# Fitting a nanobody to a Klebsiella pilin chaperone

How does a binder grip a surface made largely of small side chains? This site on a putative pilin chaperone from Klebsiella was rich in serine and alanine, with larger hydrophobic and charged residues scattered among them. Small residues offer little surface to bury, and polar groups need new partners when they lose their water.

Target sequence: MAAEKIAAEKALSWALAPTGNGLRVSNASARYITIDSITLNGQKHAAGMVAPFSSLEIAPKGVALRTLPAKFSFTTINDYGAVVNHNYPQ

Starting nanobody: QVQLVESGGGVVQTGDSLMLSCTVSGHTSSIVAAGWFRQTPRKQREFVAAISIITGEAIYGNSVKGRFTVSRDNAKNMVYLRMNSLKPEDTAVYFCAVLASSFGGYSGSGGFDYWGQGTQVTVSS

In silico complex, binder last:
Amino acid sequence: MAAEKIAAEKALSWALAPTGNGLRVSNASARYITIDSITLNGQKHAAGMVAPFSSLEIAPKGVALRTLPAKFSFTTINDYGAVVNHNYPQ
Amino acid sequence: QVQLVESGGGVVQTGDSLMLSCTVSGHTSSIVAAGWFRQTPRKQREFVAAISIITGEAIYGNSVKGRFTVSRDNAKNMVYLRMNSLKPEDTAVYFCAVLASSFGGYSGSGGFDYWGQGTQVTVSS
Repeated sequence: MAAEKIAAEKALSWALAPTGNGLRVSNASARYITIDSITLNGQKHAAGMVAPFSSLEIAPKGVALRTLPAKFSFTTINDYGAVVNHNYPQ
Repeated sequence: QVQLVESGGGVVQTGDSLMLSCTVSGHTSSIVAAGWFRQTPRKQREFVAAISIITGEAIYGNSVKGRFTVSRDNAKNMVYLRMNSLKPEDTAVYFCAVLASSFGGYSGSGGFDYWGQGTQVTVSS
């Protein structure tokens, strides 16, 4: 079932970090969402766990970001420990 | 930007009910969650409740679970806190706060980006 994938994509919102040095992801759900990685221009970057109703700044090393990338992919870890692939934008 | 104005505070008796309102204005399309916090002079600011603007899911602090209800009216850009069975321990300044998706300028604590000025609730014995 794709319900967990859709729920995670619906709960997460992405923007350029206010510092201009990375991405900001916001979690609009009551659940912890673990973002395993993000992939920018073919390069994988570590991310982290986003608490309920919270945000996380991700500063990818070796990538200069002036604007939110038009497309990228990311992975989450679901309740069963499996890696789930997502695309931005959904 | 985003402005928050709390209302509905006042002086009530133990056992009373009270409803606080938070009017959210400005760039409201970026708001993804709202919450309530409270502050007393002698304690750290305490999380009270939060609600997803997107899904309507709510969470509560342990001290208020079962007595308080957070809700939202997205059409009016309002967030509410219904407080039942009030106790003297609920006396505090109550702040509403919001989490934004596209503007995360800074967060003082708890991940929320914008804060109101607060409204006083005083519960008499």

All structures and outcomes here were computed by a predictive model rather than measured, and real binding may differ. Residues are numbered sequentially along each chain, without an antibody numbering scheme. Each variant was made from, and compared with, the working design, meaning the best nanobody so far.

## 1. A33P + A100Q

In the nanobody's CDR1 loop, Ala33 rested against target Phe53. In CDR3, the backbone of Ala100 hydrogen-bonded to target Arg24 and Ser26.

The modelled interface deteriorated sharply, and the variant could not be placed reliably. Proline may have distorted the backbone, or glutamine may have crowded the target, but their effects could not be separated.

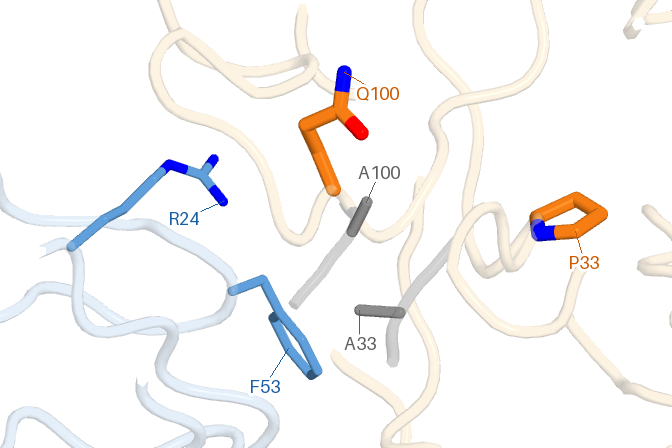
A33P + A100Q laid onto the earlier design's pose near target Arg24 and Phe53, with old side chains gray, new ones orange and target residues blue. Here and below, any dashes link polar atoms that lie close in one sampled model; a bond that most other predictions lack is treated as absent in the text.

## 2. S52H + T55F

In CDR2, Ser52 hydrogen-bonded to the backbone of target Ala28 and lay against target Phe53. Thr55 only grazed that same alanine.

With these mutations the modelled interface deteriorated. No dependable binding arrangement emerged, perhaps because the rings needed more room than this patch allowed.

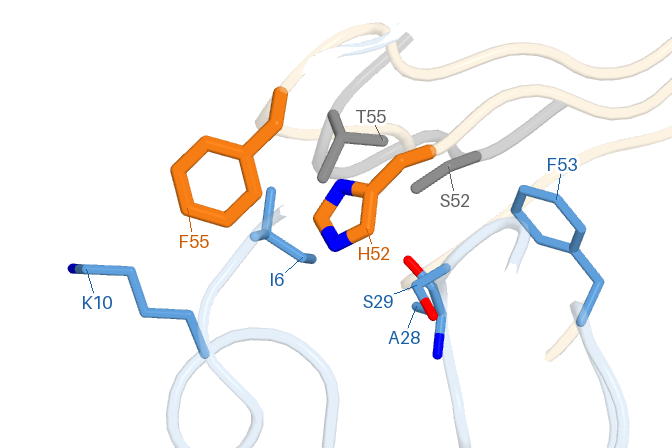
S52H + T55F beside target Ile6, Lys10, Ala28, Ser29 and Phe53.

## 3. T55I + A58H

Nanobody Thr55 had only its glancing contact with target Ala28, and Ala58 had no consistent partner.

The modelled interface improved, making this the working design. Ile55 nestled against target Lys10 and Ser29, while His58 brushed target Ala30 and Phe53. Nanobody Glu57 gained packing with target Ser29, although nanobody Ser52 lost its packing with target Phe53. Isoleucine seemed the likelier contributor, since it can cover the hydrocarbon stretch of a lysine, but neither mutation was tested alone.

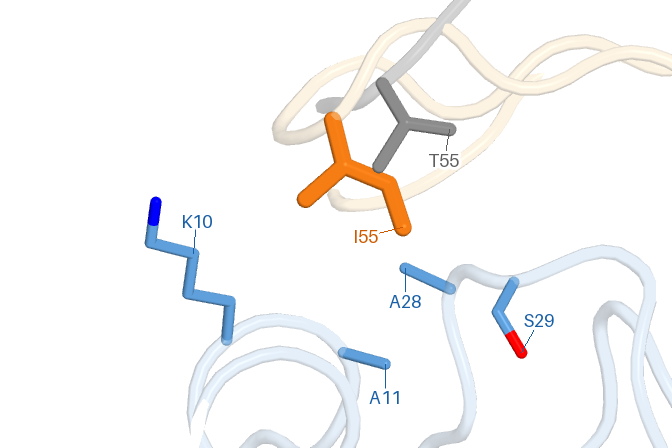
T55I with target Lys10, Ala11, Ala28 and Ser29.

## 4. L99D + G110S

Leu99 in CDR3 sat against target Ser26, Phe53 and Ser54. The backbone of Gly110 hydrogen-bonded with target Ser55.

A large deterioration of the modelled interface followed, leaving no trustworthy placement. Burying a charged aspartate beside an aromatic ring was probably costly, and serine may also have resisted a backbone shape that glycine allowed.

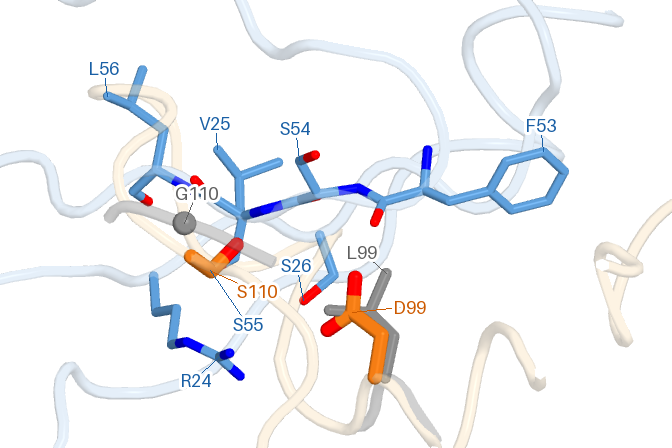
L99D + G110S overlaid on the earlier design's pose, with target Arg24 to Ser26 and Phe53 to Leu56.

## 5. I54F + S107N + G108R

Nanobody Ile54 leaned on target Ala11 and Ala28. Ser107 skimmed target Glu57, and Gly108 skimmed target Ser55 and Glu57.

The modelled interface was essentially unchanged, so the working design stayed. Phe54 and Arg108 found no lasting partners, and Asn107 just reached target Pro18. The contacts did not explain why losing the isoleucine's packing cost so little.

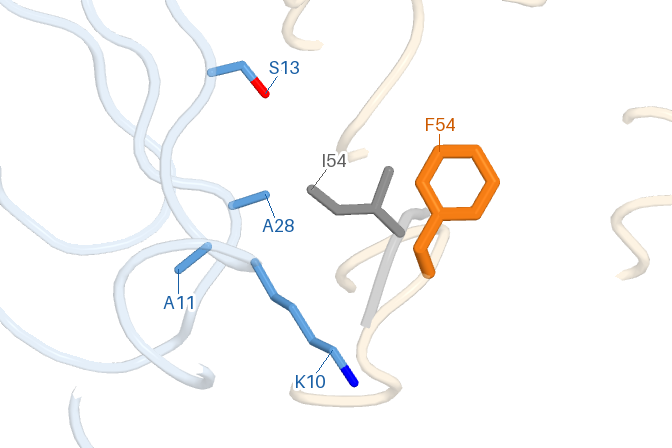
I54F near target Lys10, Ala11, Ser13 and Ala28.

## 6. S101A + S109T

In CDR3, Ser101 lightly touched target Ser13, Ala15, Arg24 and Ser26. Ser109 lay against target Leu56 and hydrogen-bonded to the backbone of target Glu57.

This pair left the modelled interface about level and was not adopted. Ala101 kept the same light contacts, while Thr109 had no steady ones, suggesting that neither serine was essential.

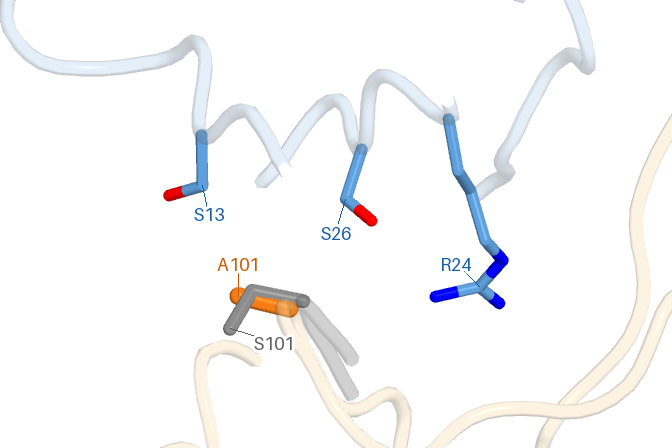
S101A beside target Ser13, Arg24 and Ser26.

## 7. I55F + S109G

Nanobody Ile55 packed against target Lys10 and Ser29, and Ser109 engaged target Leu56 and the backbone of target Glu57.

The modelled interface deteriorated. Phe55 kept the isoleucine's partners and added target Ala11, whereas Gly109 merely grazed target Ser55. Nanobody Ser52 regained target Phe53, and nanobody Glu57 lost target Ser29. Since the Ser109 contacts had been expendable in variant 6, an awkward fit for the ring or extra flexibility from glycine seemed more plausible causes.

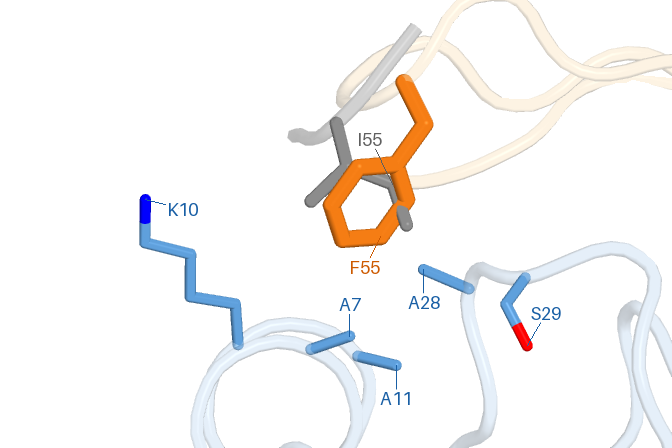
I55F with target Ala7, Lys10, Ala11, Ala28 and Ser29.

## 8. A33G + S101A + S109T

The mutations of variant 6 returned, replacing Ser101 near target Arg24 and Ser109 against target Leu56. Joining them was a mutation of Ala33, which rested on target Phe53.

The modelled interface improved, and all three entered the working design. Gly33 only brushed target Ala28 and Phe53, while Ala101 and Thr109 behaved as before. Nanobody Ser52 gained packing with target Phe53, and Ile55 with target Ile6. Nanobody Ile54 lost target Ala28, and nanobody Glu57 lost target Ser29.

Comparison with variant 6 pointed to A33G, at least in this combination. Removing a methyl group may have let CDR2 settle more comfortably.

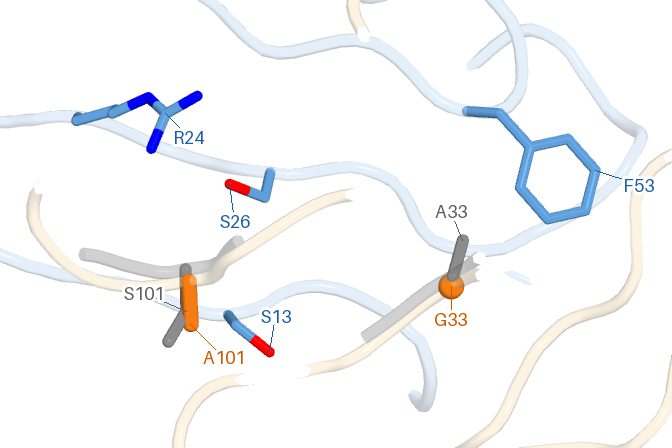
A33G and S101A with target Ser13, Arg24, Ser26 and Phe53.

## 9. V32L + D113E

Val32 in CDR1 contacted target Ala28, and Asp113 in CDR3 formed a salt bridge with target Arg24.

Lengthening each by a carbon made the modelled interface deteriorate. Glu113 kept the salt bridge, but Leu32 packed against target Ser13 instead. Nanobody Ile55, Ile59 and Leu99 lost their packing with target Lys10, Ala30 and Ser54, respectively. Such scattered losses suggested that the extra length had nudged the nanobody out of position.

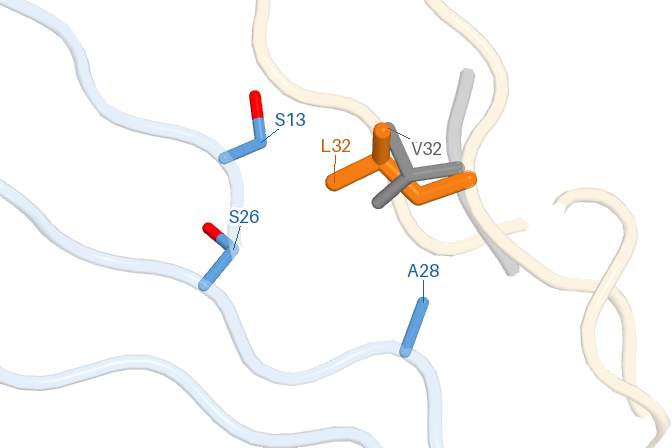
V32L near target Ser13, Ser26 and Ala28.

## 10. L99Q + F112L + D113P

Nanobody Leu99 now touched target Ser26, Ala28, Phe53 and Ser54. Phe112 also met target Phe53, and Asp113 paired with target Arg24.

Here the modelled interface deteriorated severely, and the nanobody's position became uncertain. The variant made a hydrophobic position polar, removed an aromatic ring and gave up a negative charge. Any of these could have contributed.

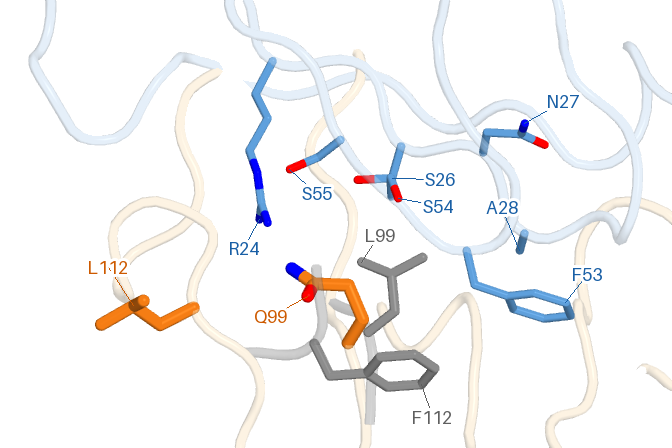
L99Q and F112L superimposed on the earlier design's pose, with target residues including Arg24, Ser26, Ala28, Phe53 and Ser54.

## 11. S52A + F103L

Nanobody Ser52 hydrogen-bonded to the backbone of target Ala28 and touched target Phe53. Phe103 scarcely reached target Pro18.

The result was a deterioration in the modelled interface. Ala52 retained the packing but had no hydroxyl for the hydrogen bond, and Leu103 made no consistent contact. Nanobody Ile54 and Ile55 lost target Ala11 and Ile6, respectively, and nanobody Glu57 lost its hydrogen bond to target Ala30, although the Gly111 backbone gained one to target Ser54. The serine hydroxyl may have been holding CDR2 in register.

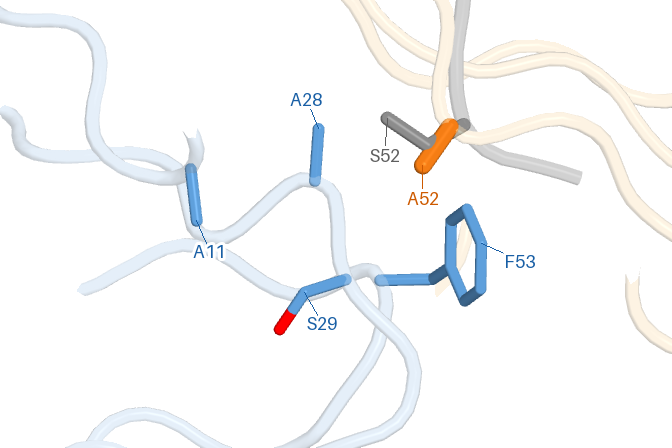
S52A beside target Ala11, Ala28, Ser29 and Phe53.

## 12. E57V + A100Y

Nanobody Glu57 lay against target Ala30, hydrogen-bonded to its backbone and formed a salt bridge with target Arg31. Ala100 used its own backbone to engage target Arg24 and Ser26.

The modelled interface deteriorated. Val57 had no steady partner, while Tyr100 preserved the backbone hydrogen bonds. Nanobody Phe112 gained a backbone bond with target Phe53, and Ile55 lost target Ser29. Losing the glutamate was the likelier cause, since a valine side chain cannot replace its polar interactions.

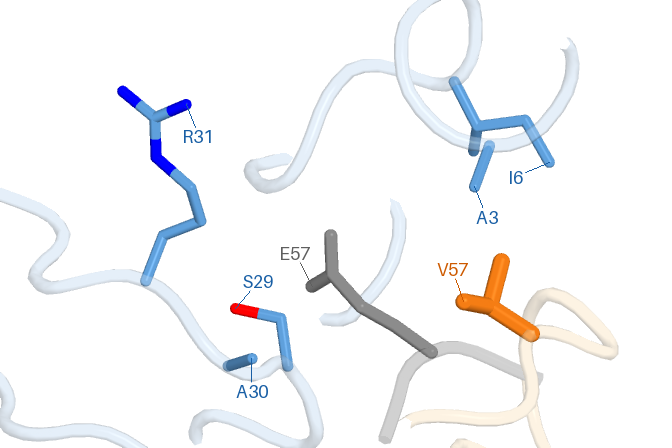
E57V with target Ala3, Ile6, Ser29, Ala30 and Arg31.

## 13. L99F + F103P + G110L

In CDR3, Leu99 fitted among target Ser26, Ala28, Phe53 and Ser54. Phe103 grazed target Pro18, and Gly110 grazed target Ser54.

Together, the mutations caused the modelled interface to deteriorate. Phe99 kept the leucine's partners, Pro103 had no stable contact, and Leu110 skimmed target Pro52, Phe53 and Ser54. Nanobody Asp113 lost its salt bridge, Ala100 its hydrogen bond to target Ser26, and Ile59 its packing with target Ala30. Added bulk or a stiffer loop may have displaced them.

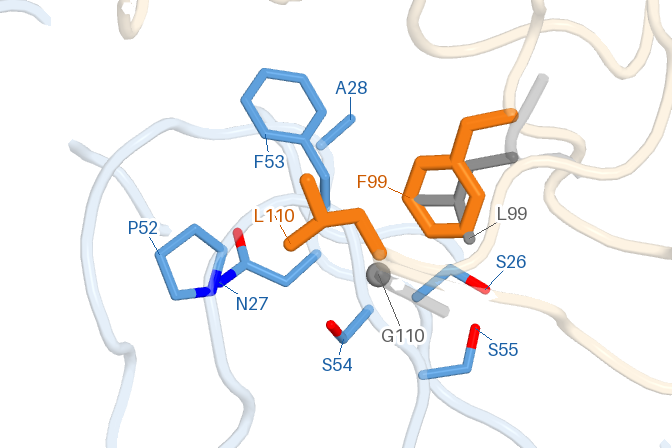
L99F and G110L with target Ser26 to Ala28 and Pro52 to Ser55.

## 14. F103V + Y106G

Nanobody Phe103 made only faint contact with target Pro18, and Tyr106 had no regular partner.

Without these two rings the modelled interface improved, and the variant became the working design. Val103 packed against target Pro18 and Arg24, with Gly106 brushing the same proline. Smaller side chains may have let CDR3 approach more closely, though the credit could not be divided.

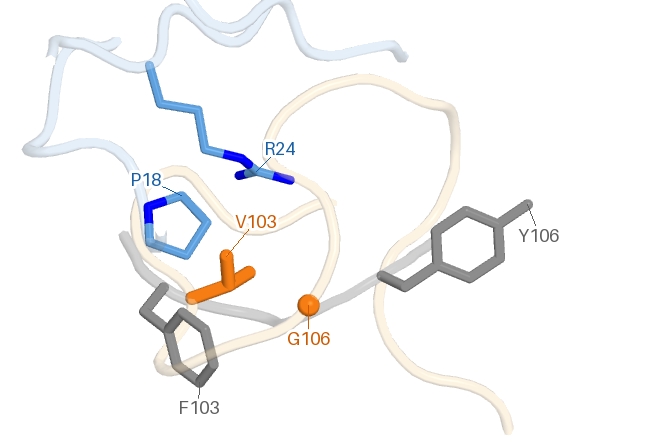
F103V + Y106G beside target Pro18 and Arg24.

## 15. S52E + G104N

Nanobody Ser52 still engaged target Phe53 and the backbone of target Ala28. Gly104 lightly touched target Pro18.

The modelled interface deteriorated with this pair. Glu52 lay against target Ile6 and Ala28 without the hydrogen bond, and Asn104 had no steady contact. Nanobody Ile55 traded target Lys10 and Ala11 for target Glu4, while nanobody Glu57 picked up target Lys5 and the backbone of target Ile6. CDR2 appeared to have slid, possibly to accommodate the longer, charged residue.

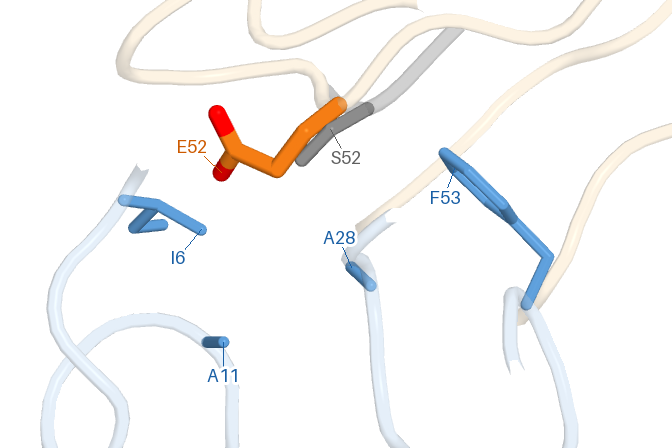
S52E near target Ile6, Ala11, Ala28 and Phe53.

## 16. V103P + G104D + T109P

Nanobody Val103 rested on target Pro18 and Arg24, and Gly104 grazed that proline. Thr109 by now packed against target Leu56 and hydrogen-bonded to the backbone of target Glu57.

Deterioration of the modelled interface followed. Pro103 kept only target Arg24, and Asp104 and Pro109 had no lasting contacts. Nanobody Ile59 and Leu99 lost target Ala30 and Ser54, respectively, and the Ala101 backbone lost its hydrogen bond to target Arg24. Adding prolines while removing a glycine may have denied CDR3 the shape it needed.

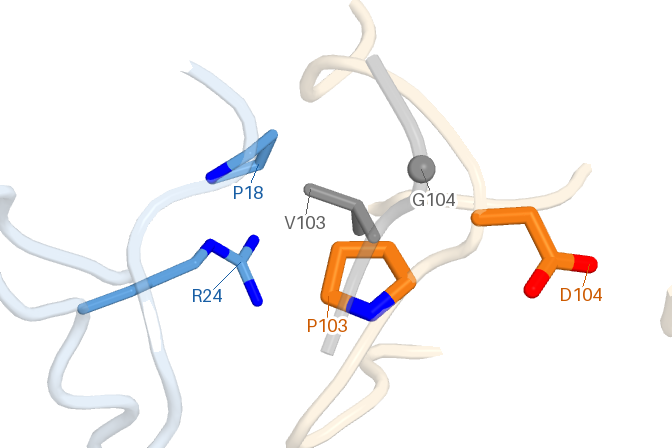
V103P and G104D with target Pro18 and Arg24.

## The final design

Variant 14 was the best overall, carrying A33G + T55I + A58H + S101A + F103V + Y106G + S109T. Its modelled interface was confidently predicted and had improved greatly over the start.

Final sequence: QVQLVESGGGVVQTGDSLMLSCTVSGHTSSIVGAGWFRQTPRKQREFVAAISIIIGEHIYGNSVKGRFTVSRDNAKNMVYLRMNSLKPEDTAVYFCAVLAASVGGGSGTGGFDYWGQGTQVTVSS

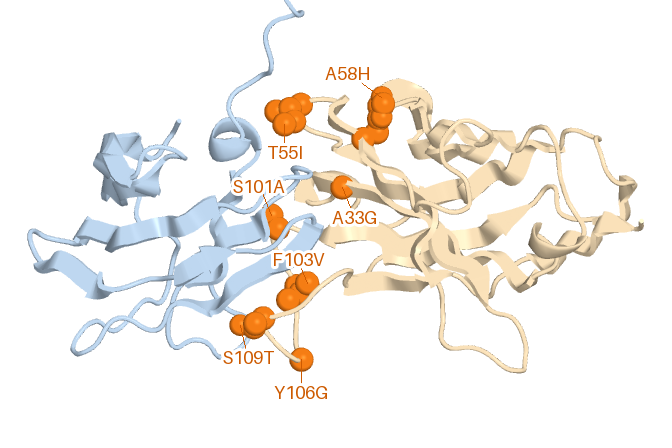
The whole final complex, with the target pale blue, the nanobody pale orange and side chains that differ from the start as orange spheres.

## What this target wants from a binder

The predictions favored a largely hydrophobic cradle around target Phe53, formed by nanobody Ala50, Ser52, Ile59, Leu99 and Phe112, with glycine nearby at position 33. They also favored branched aliphatic side chains elsewhere: Val32 on target Ala28, Ile55 on target Ile6, Lys10 and Ala11, and Val103 on target Pro18 and Arg24.

The preferred polar anchors were a small hydroxyl at nanobody position 52 for the backbone of target Ala28, and acids at positions 57 and 113 for target Arg31 and Arg24, respectively. Small CDR3 residues supplied backbone hydrogen bonds, from Ala100, Ala101 and Gly108 to target Arg24, and from Gly108 and Gly110 to the target strand carrying Ser55 and Glu57.

Because mutations came in groups, the cautions remain inferences. The predictions disfavored variants that put a polar residue at nanobody position 99, replaced Ser52, removed either acid, placed phenylalanine at position 55 or introduced proline into the binding loops.